A binder at this site on the DUF2750 domain-containing protein from Rhodanobacteraceae had to cover a patch of leucine, valine and proline side chains while accommodating the charged groups and the glycine-rich loop around it. The binder was a nanobody, and both chains are numbered sequentially. All structures and changes in binding were computed, not measured.

Target sequence: MKEIEAVSKLSREARVEHFIKRVVGHEELWGIQRDGWVLAGNGSGLEVFQVWPHEEYARLCCVGEWEDCEPAAISMDDFMNTFVPDFDEKRIVVGVFYTPTDNGVLMPPYELAQQLQAHEDEWY

Starting nanobody: QVQLQESGGGLVQPGGSLRLSCAASGSFSSSDLMGWYRQPPGKQREWVATILTPRYIDYADSVKGRFAISRDNAKNTVYLQMNDLKPEDTAVYYCNAETRPGDSWGQGTQVTVSS

Co-folded model of the target and the binder:
């Protein structure tokens, strides 16, 4: 778990770069569930769907009021073709790579999709 | 740490308009949610509006259609344009940024709508 500690100490901008590389390389990303997908900020303003590059990072954030949440995988294909369009229609923001001590980077869902696609095209 | 400074409050007649400004400094980022809250006399603070980008904005039902939130990332400033003001809009208005560790708040600016 030395890699997890090292990556968690990166700036949130560097964590986004790590997220993109890992998600494209493994073709999956992670959210959290508690009787359905969990959204932050419910009931007062824009809602945030939080995503992580690996189960372990998501699990680190399942503390306090989130203690009973479980990480769950989303294939990159499902994210790009189903989640992103649904989030855009509902004006749900994506929050990339929160840690227990640092916020993630917030962006519109299509912005994240564009960054993932651009990296995938570059690699393949 | 983010520092927030509100301005633009004042006394206005019903039906009038005011524009609030919130200047952000410190470790503020365009990737942070910005918002406005208000605390009416004798009531708890309530949410008014939130913005990330011009396409990602939300409003409380009580102000929808009358208030408009915007942000200028080059100036690190968030605005609240308040039109068709009503006596029930009287409150101290607070700017908010969601940052780590936890939210940052301004000192507040008084808006009074009275004839």
């Amino acid at each position: 778990m030395k890699e997890i500690e090292a990556v968690s100490k990166l700036s949130r901008e560097a964590r986004v770069e790590h997220f993109i590389k890992r998600v494209v390389g493994h073709e999956e990303l992670w959210g959290i569930q508690r009787d359905g997908w969990v959204l932050a900020g419910n009931g007062s303003g824009l809602e945030v769907f939080q995503v992580w590059p690996h189960e372990e990072y998501a699990r680190l954030c399942c503390v306090g009021e989130w203690e009973d949440c479980e990480p769950a995988a989303i294939s990159m294909d499902d994210f790009m073709n189903t989640f992103v369009p649904d989030f855009d229609e509902k004006r749900i923001v994506v929050g990339v790579f929160y840690t227990p001590t640092d916020n993630g980077v917030l962006m519109p869902p299509y912005e994240l999709a564009q960054q993932l696609q651009a990296h995938e095209d570059e690699w393949y | 740490q983010v520092q927030l400074q509100e301005s633009g409050g004042g006394l206005v007649q019903p039906g009038g308009s005011l524009r609030l400004s919130c200047a952000a400094s410190g470790s503020f980022s365009s990737s942070d949610l910005m918002g406005w809250y208000r605390q009416p006399p004798g009531k708890q603070r309530e949410w008014v509006a939130t913005i990330l980008t011009p396409r990602y904005i939300d409003y409380a039902d009580s102000v929808k259609g009358r208030f408009a939130i915007s942000r200028d990332n080059a100036k690190n400033t968030v605005y609240l344009q308040m039109n068709d003001l009503k006596p029930e809009d009287t409150a101290v208005y607070y700017c908010n940024a969601e940052t780590r560790p936890g939210d940052s708040w301004g000192q507040g600016t008084q808006v009074t709508v009275s004839s």

The first step combined T50F and L52F in the nanobody's CDR2, where T50 had rested against target L46, and L52 against target V93, L106 and M107. The predicted loss was large, and the variant could not be placed reliably. Two rings may have been too bulky here.

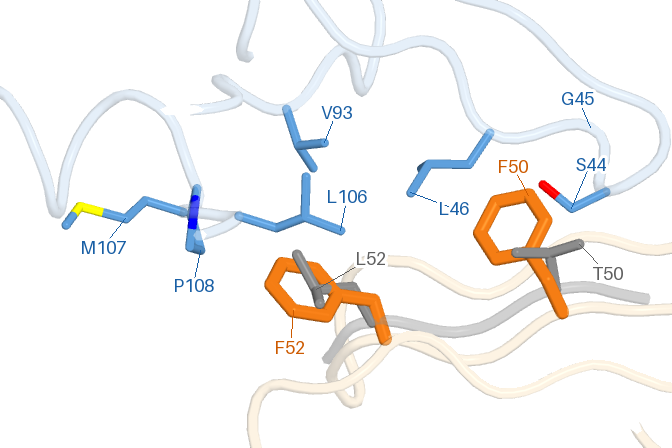
T50F and L52F near target L46, V93 and L106, with old side chains gray, new ones orange and target residues blue. Only one of the repeated predictions is pictured each time, with dashes for its possible hydrogen bonds; only those that persist from model to model count as bonds in the text.

Again from the starting design, D32W replaced a CDR1 aspartate that formed a salt bridge with target R12, while L52V shortened the leucine lying on target V93, L106 and M107. Predicted affinity was far lower. No dependable model of the complex emerged to explain why.

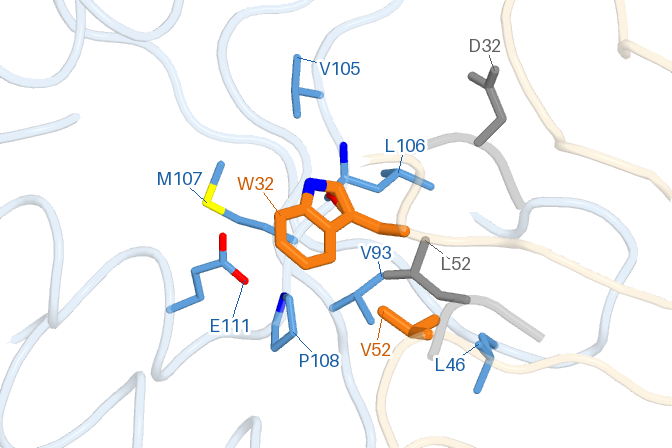
D32W and L52V beside target V93, L106 and M107.

L33T replaced a CDR1 leucine touching target L106, and E98L a CDR3 glutamate that grazed target N103. Predicted binding was greatly reduced, and an uncertain binding geometry left the cause open.

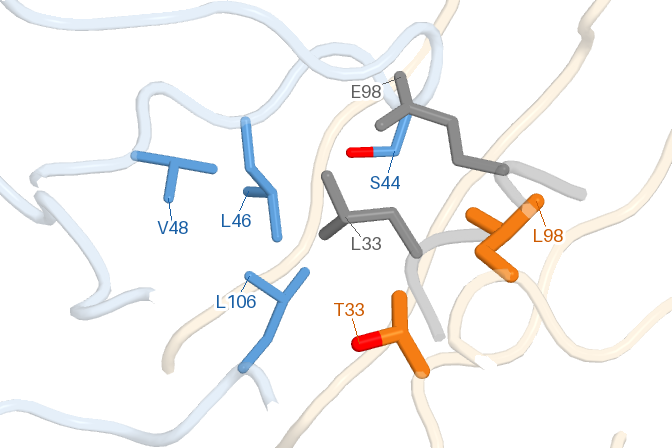
L33T and E98L near target S44, L46 and L106.

Next, L52Y changed the leucine over target V93, L106 and M107, and I57K an isoleucine that only brushed target L46 and R91. The pair came out far behind in the prediction. No clear pose emerged, though crowding by a ring at position 52 was again plausible.

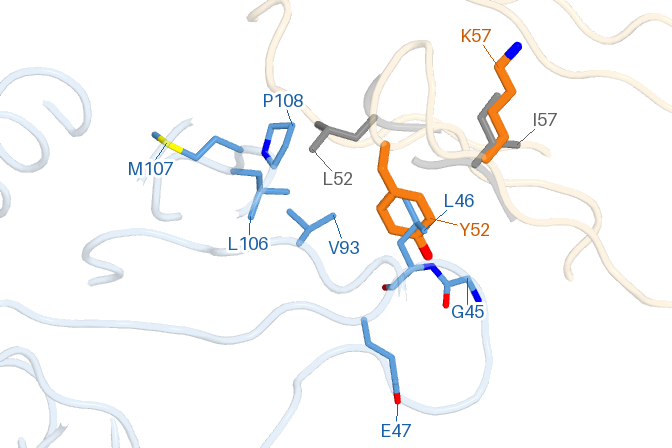
L52Y and I57K, overlaid on the earlier pose, near target L46, V93 and M107.

L33H changed the leucine touching target L106, while Y56S removed a CDR2 tyrosine that hydrogen-bonded to target D88 and lay against R91, V93, P108 and P109. The result was a large predicted loss, with no trustworthy pose. Losing the ring's broad contact may have contributed.

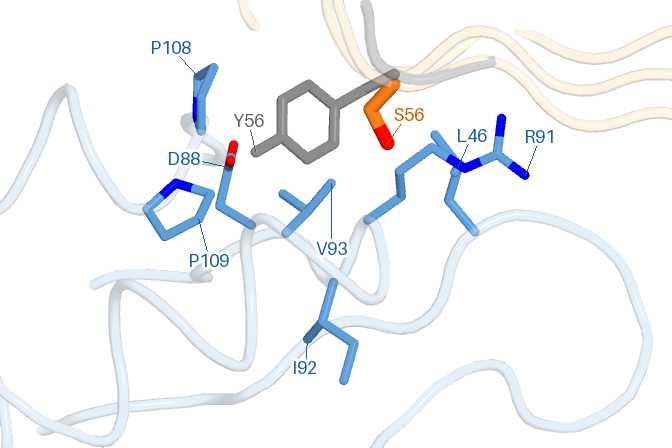
Y56S, overlaid on the earlier pose, near target D88, R91, V93 and P109.

D58A alone trimmed a CDR2 aspartate sitting against target G45 and L46. It gave a predicted gain and replaced the starting design as the running best. Alanine kept both contacts, although binder R100 lost touch with target T101. Removing a carboxylate from this uncharged surface probably lowered the cost of shedding water.

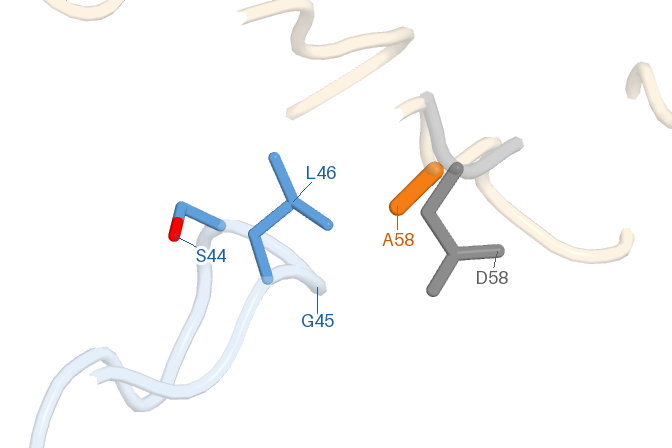
D58A beside target S44, G45 and L46.

Y56E then replaced the tyrosine that bonded to target D88 and now covered R91, I92, V93, P108 and P109. This variant was predicted to bind far worse. Glutamate reached only target V93 and P108, and its charge probably suited neither that nonpolar surface nor nearby D88.

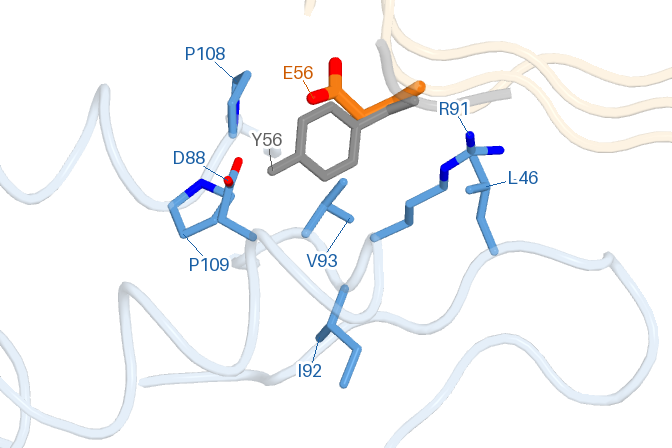
Y56E among target D88, R91, V93 and P108.

Y56F took only the hydroxyl from that tyrosine, and P101Y replaced a CDR3 proline that made no consistent contact with the target. Predicted binding was improved, and both mutations were kept. F56 retained the ring's packing without the bond to target D88, while Y101 met target E13. The pose shifted: binder S31 gained a hydrogen bond to target E111, and binder T99 gained a backbone hydrogen bond to target R12, which lost its salt bridge with binder D32. Binder L52 traded target L106 for P108. The hydroxyl appeared dispensable, but neither mutation could be credited alone.

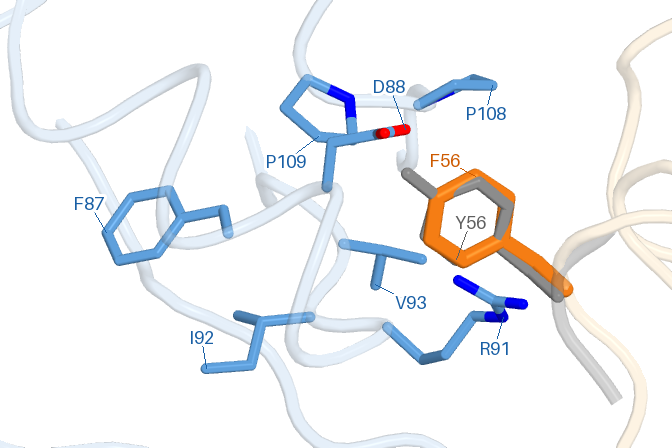
Y56F among target D88, R91, V93, P108 and P109.

The next step joined S31I, L52I and E98Q. S31 had bonded to target E111, L52 had covered target V93, M107 and P108, and E98 had skimmed target R12, N103 and G104. Predicted affinity was higher, so all three entered the running best. I31 leaned on target E111, I52 settled against target L46 and P108, and Q98 hydrogen-bonded to target S44. Binder Y37 also bonded to the backbone of target G43, and binder Y101 to target E13, while binder L33 drew away from target L106. A closer fit to the glycine-rich loop may explain the joint gain.

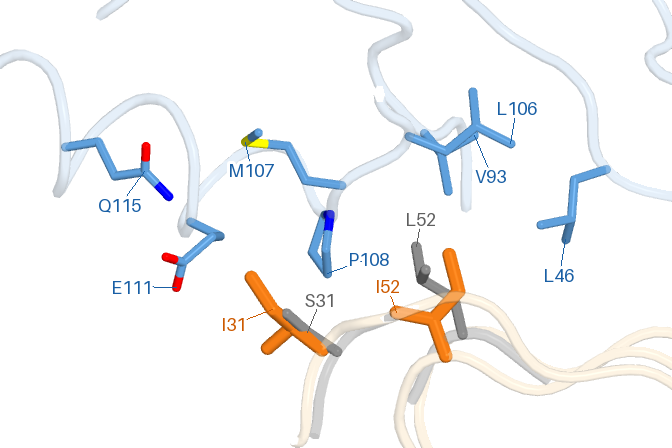
S31I and L52I near target L46, P108 and E111.

R100I, Y101L and G102S rewrote part of CDR3. R100 had touched target E13 and V105, pairing backbones with E13; Y101 had bonded to and rested on E13; and G102 had grazed target R12. A large predicted loss followed. I100 kept its predecessor's contacts and added target V16, but L101 and S102 scarcely reached the target. Losing the tyrosine's hold on target E13 was a likely contributor.

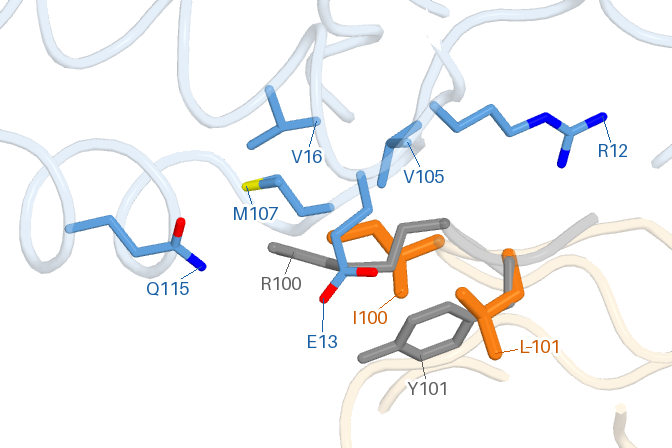
R100I and Y101L near target R12, E13, V16 and V105.

F56M replaced the ring over target R91, V93, P108 and P109, while R100K and Y101V changed the two residues holding target E13. The variant came out behind in the prediction. K100 added a salt bridge to target E13, but V101 hardly reached it and M56 missed target V93. The new charge pair apparently did not offset the loss of two rings.

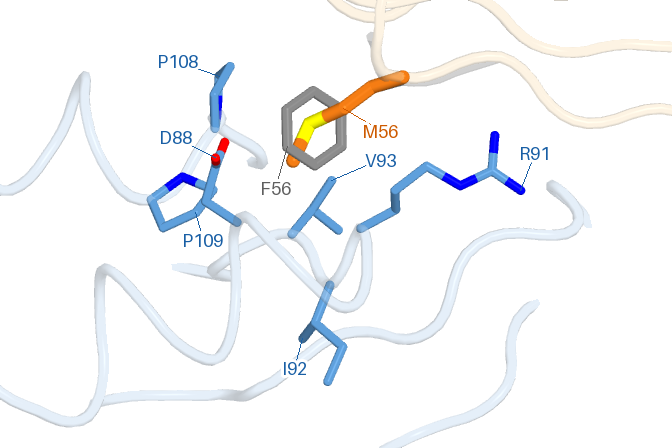
F56M among target R91, V93, P108 and P109.

T50M, R55K and G102N came together. T50 had bonded to the backbone of target S44 and touched L46, R55 had held target D88 by a salt bridge and a bond to its backbone, and G102 had brushed target R12. Predicted affinity was much lower. M50 kept its packing and K55 its salt bridge, while N102 stayed peripheral. Both hydrogen bonds to the target backbone vanished, which probably mattered, and binder I52 lost target L46.

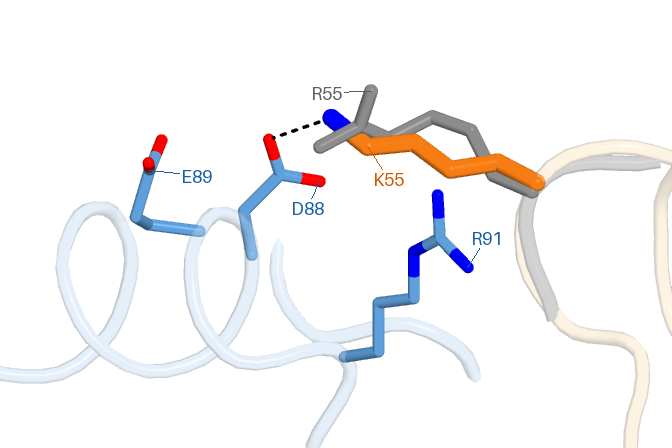
R55K beside target D88, E89 and R91.

R55K was then paired with F56A, changing both the arginine on target D88 and the ring over target R91, V93, P108 and P109. Predicted binding was sharply reduced, and no reliable pose was found. Alanine presumably left much of the nonpolar patch uncovered.

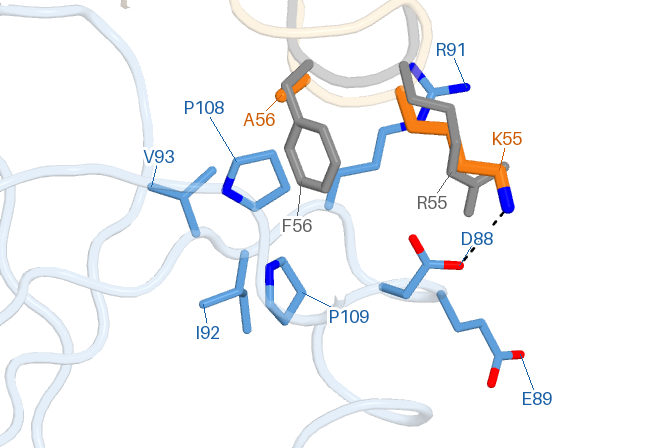
R55K and F56A near target D88, R91, V93 and P109.

I31L, L33K and A58L changed, respectively, an isoleucine on target E111, a leucine loosely near target N42, S44, L46 and L106, and an alanine on target G45. The variant was predicted to bind far worse. L31 stayed on target E111, K33 met target L106, and L58 covered target G45 and L46, but binder Y101 lost its bond to target E13. A charge beside a leucine, or extra bulk against the loop, may have been costly.

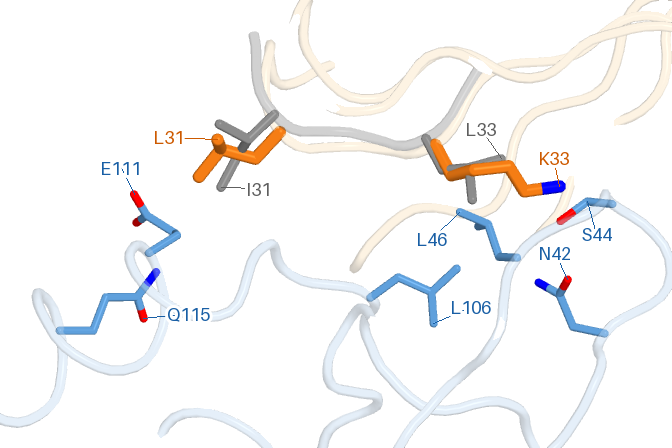
I31L and L33K near target S44, L106 and E111.

I31L by itself swapped the isoleucine on target E111 for its isomer. Predicted binding was essentially unchanged, and the running best kept I31. Leucine made the same contact, suggesting that the previous loss arose from L33K, A58L or both.

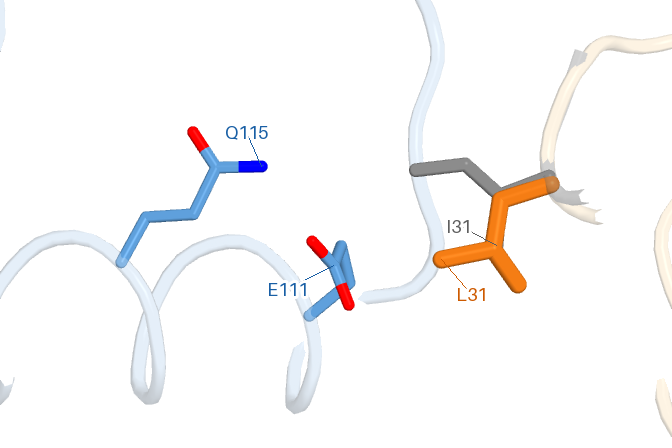
I31L beside target E111 and Q115.

I31R, L33E and Y101H replaced the isoleucine on target E111, the loosely engaged leucine and the tyrosine on target E13. The outcome was a predicted loss. Yet R31 formed a salt bridge with target E111, E33 bonded to target N42 and S44, and H101 still bonded to target E13. These links perhaps failed to repay desolvation, the tyrosine's missing packing and a lost bond between binder Y37 and target G43.

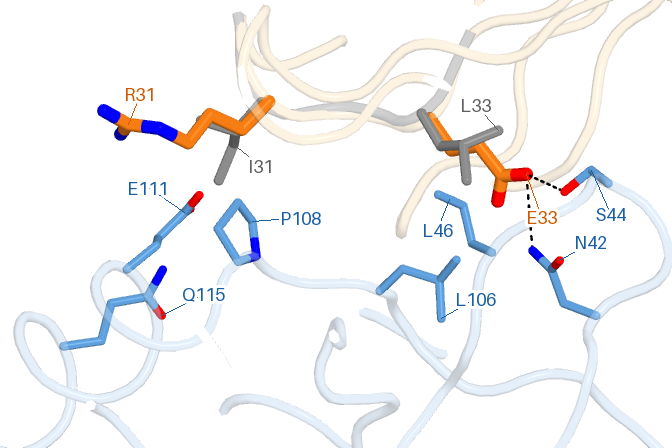
I31R and L33E near target N42, S44 and E111.

I31S and L33P revisited the same CDR1 residues, alongside R100S at the arginine on target E13 and V105. This combination came out far behind in the prediction. S31 made only glancing contacts, P33 touched target L106, and S100 kept its packing but lost the backbone pairing with target E13. Altered loop shapes may have been responsible.

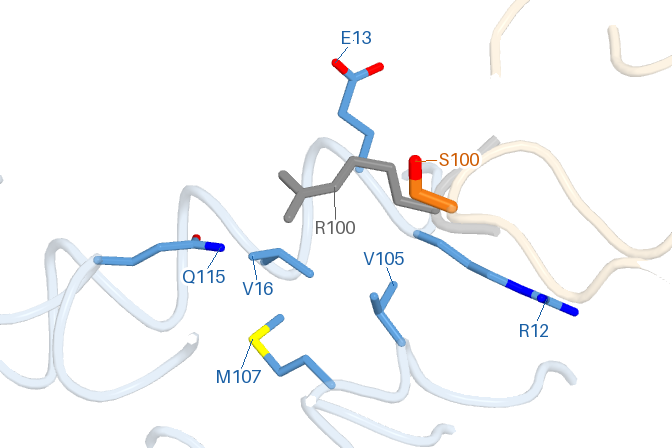
R100S near target R12, E13 and V105.

The best design overall carried S31I, L52I, Y56F, D58A, E98Q and P101Y, and was predicted to bind far better than the start.

Final nanobody: QVQLQESGGGLVQPGGSLRLSCAASGSFSSIDLMGWYRQPPGKQREWVATIITPRFIAYADSVKGRFAISRDNAKNTVYLQMNDLKPEDTAVYYCNAQTRYGDSWGQGTQVTVSS

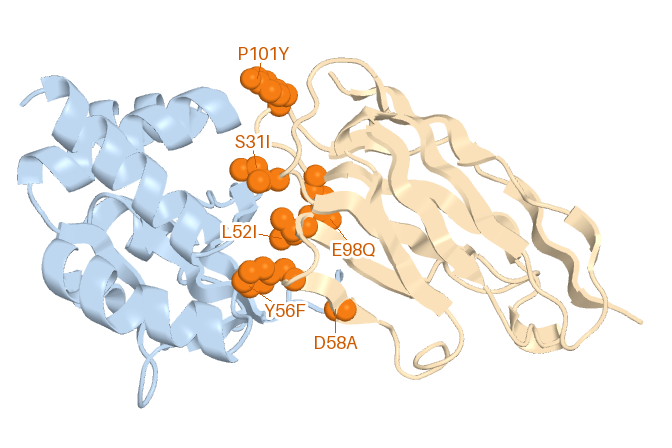
The final complex, with the target pale blue, the binder pale orange and side chains that differ from the start as orange spheres.

The predictions favored an interface centered on CDR2: an aromatic ring at binder position 56 over target V93, P108 and P109, isoleucine at 52, and a small, uncharged residue at 58 against target G45. Around that core they favored hydrogen bonds, from binder T50 and Q98 to target S44, from binder R55 to target D88, and from binder Y101 and the R100 backbone to target E13. Position 31 accepted isoleucine or leucine.

The clearest things to avoid, each isolated by a single mutation, were glutamate at 56 and aspartate at 58. Rings at 52 and replacements of binder L33, T50, R55, R100 or Y101 also accompanied predicted losses, but only in combination with other mutations, so those warnings were less certain.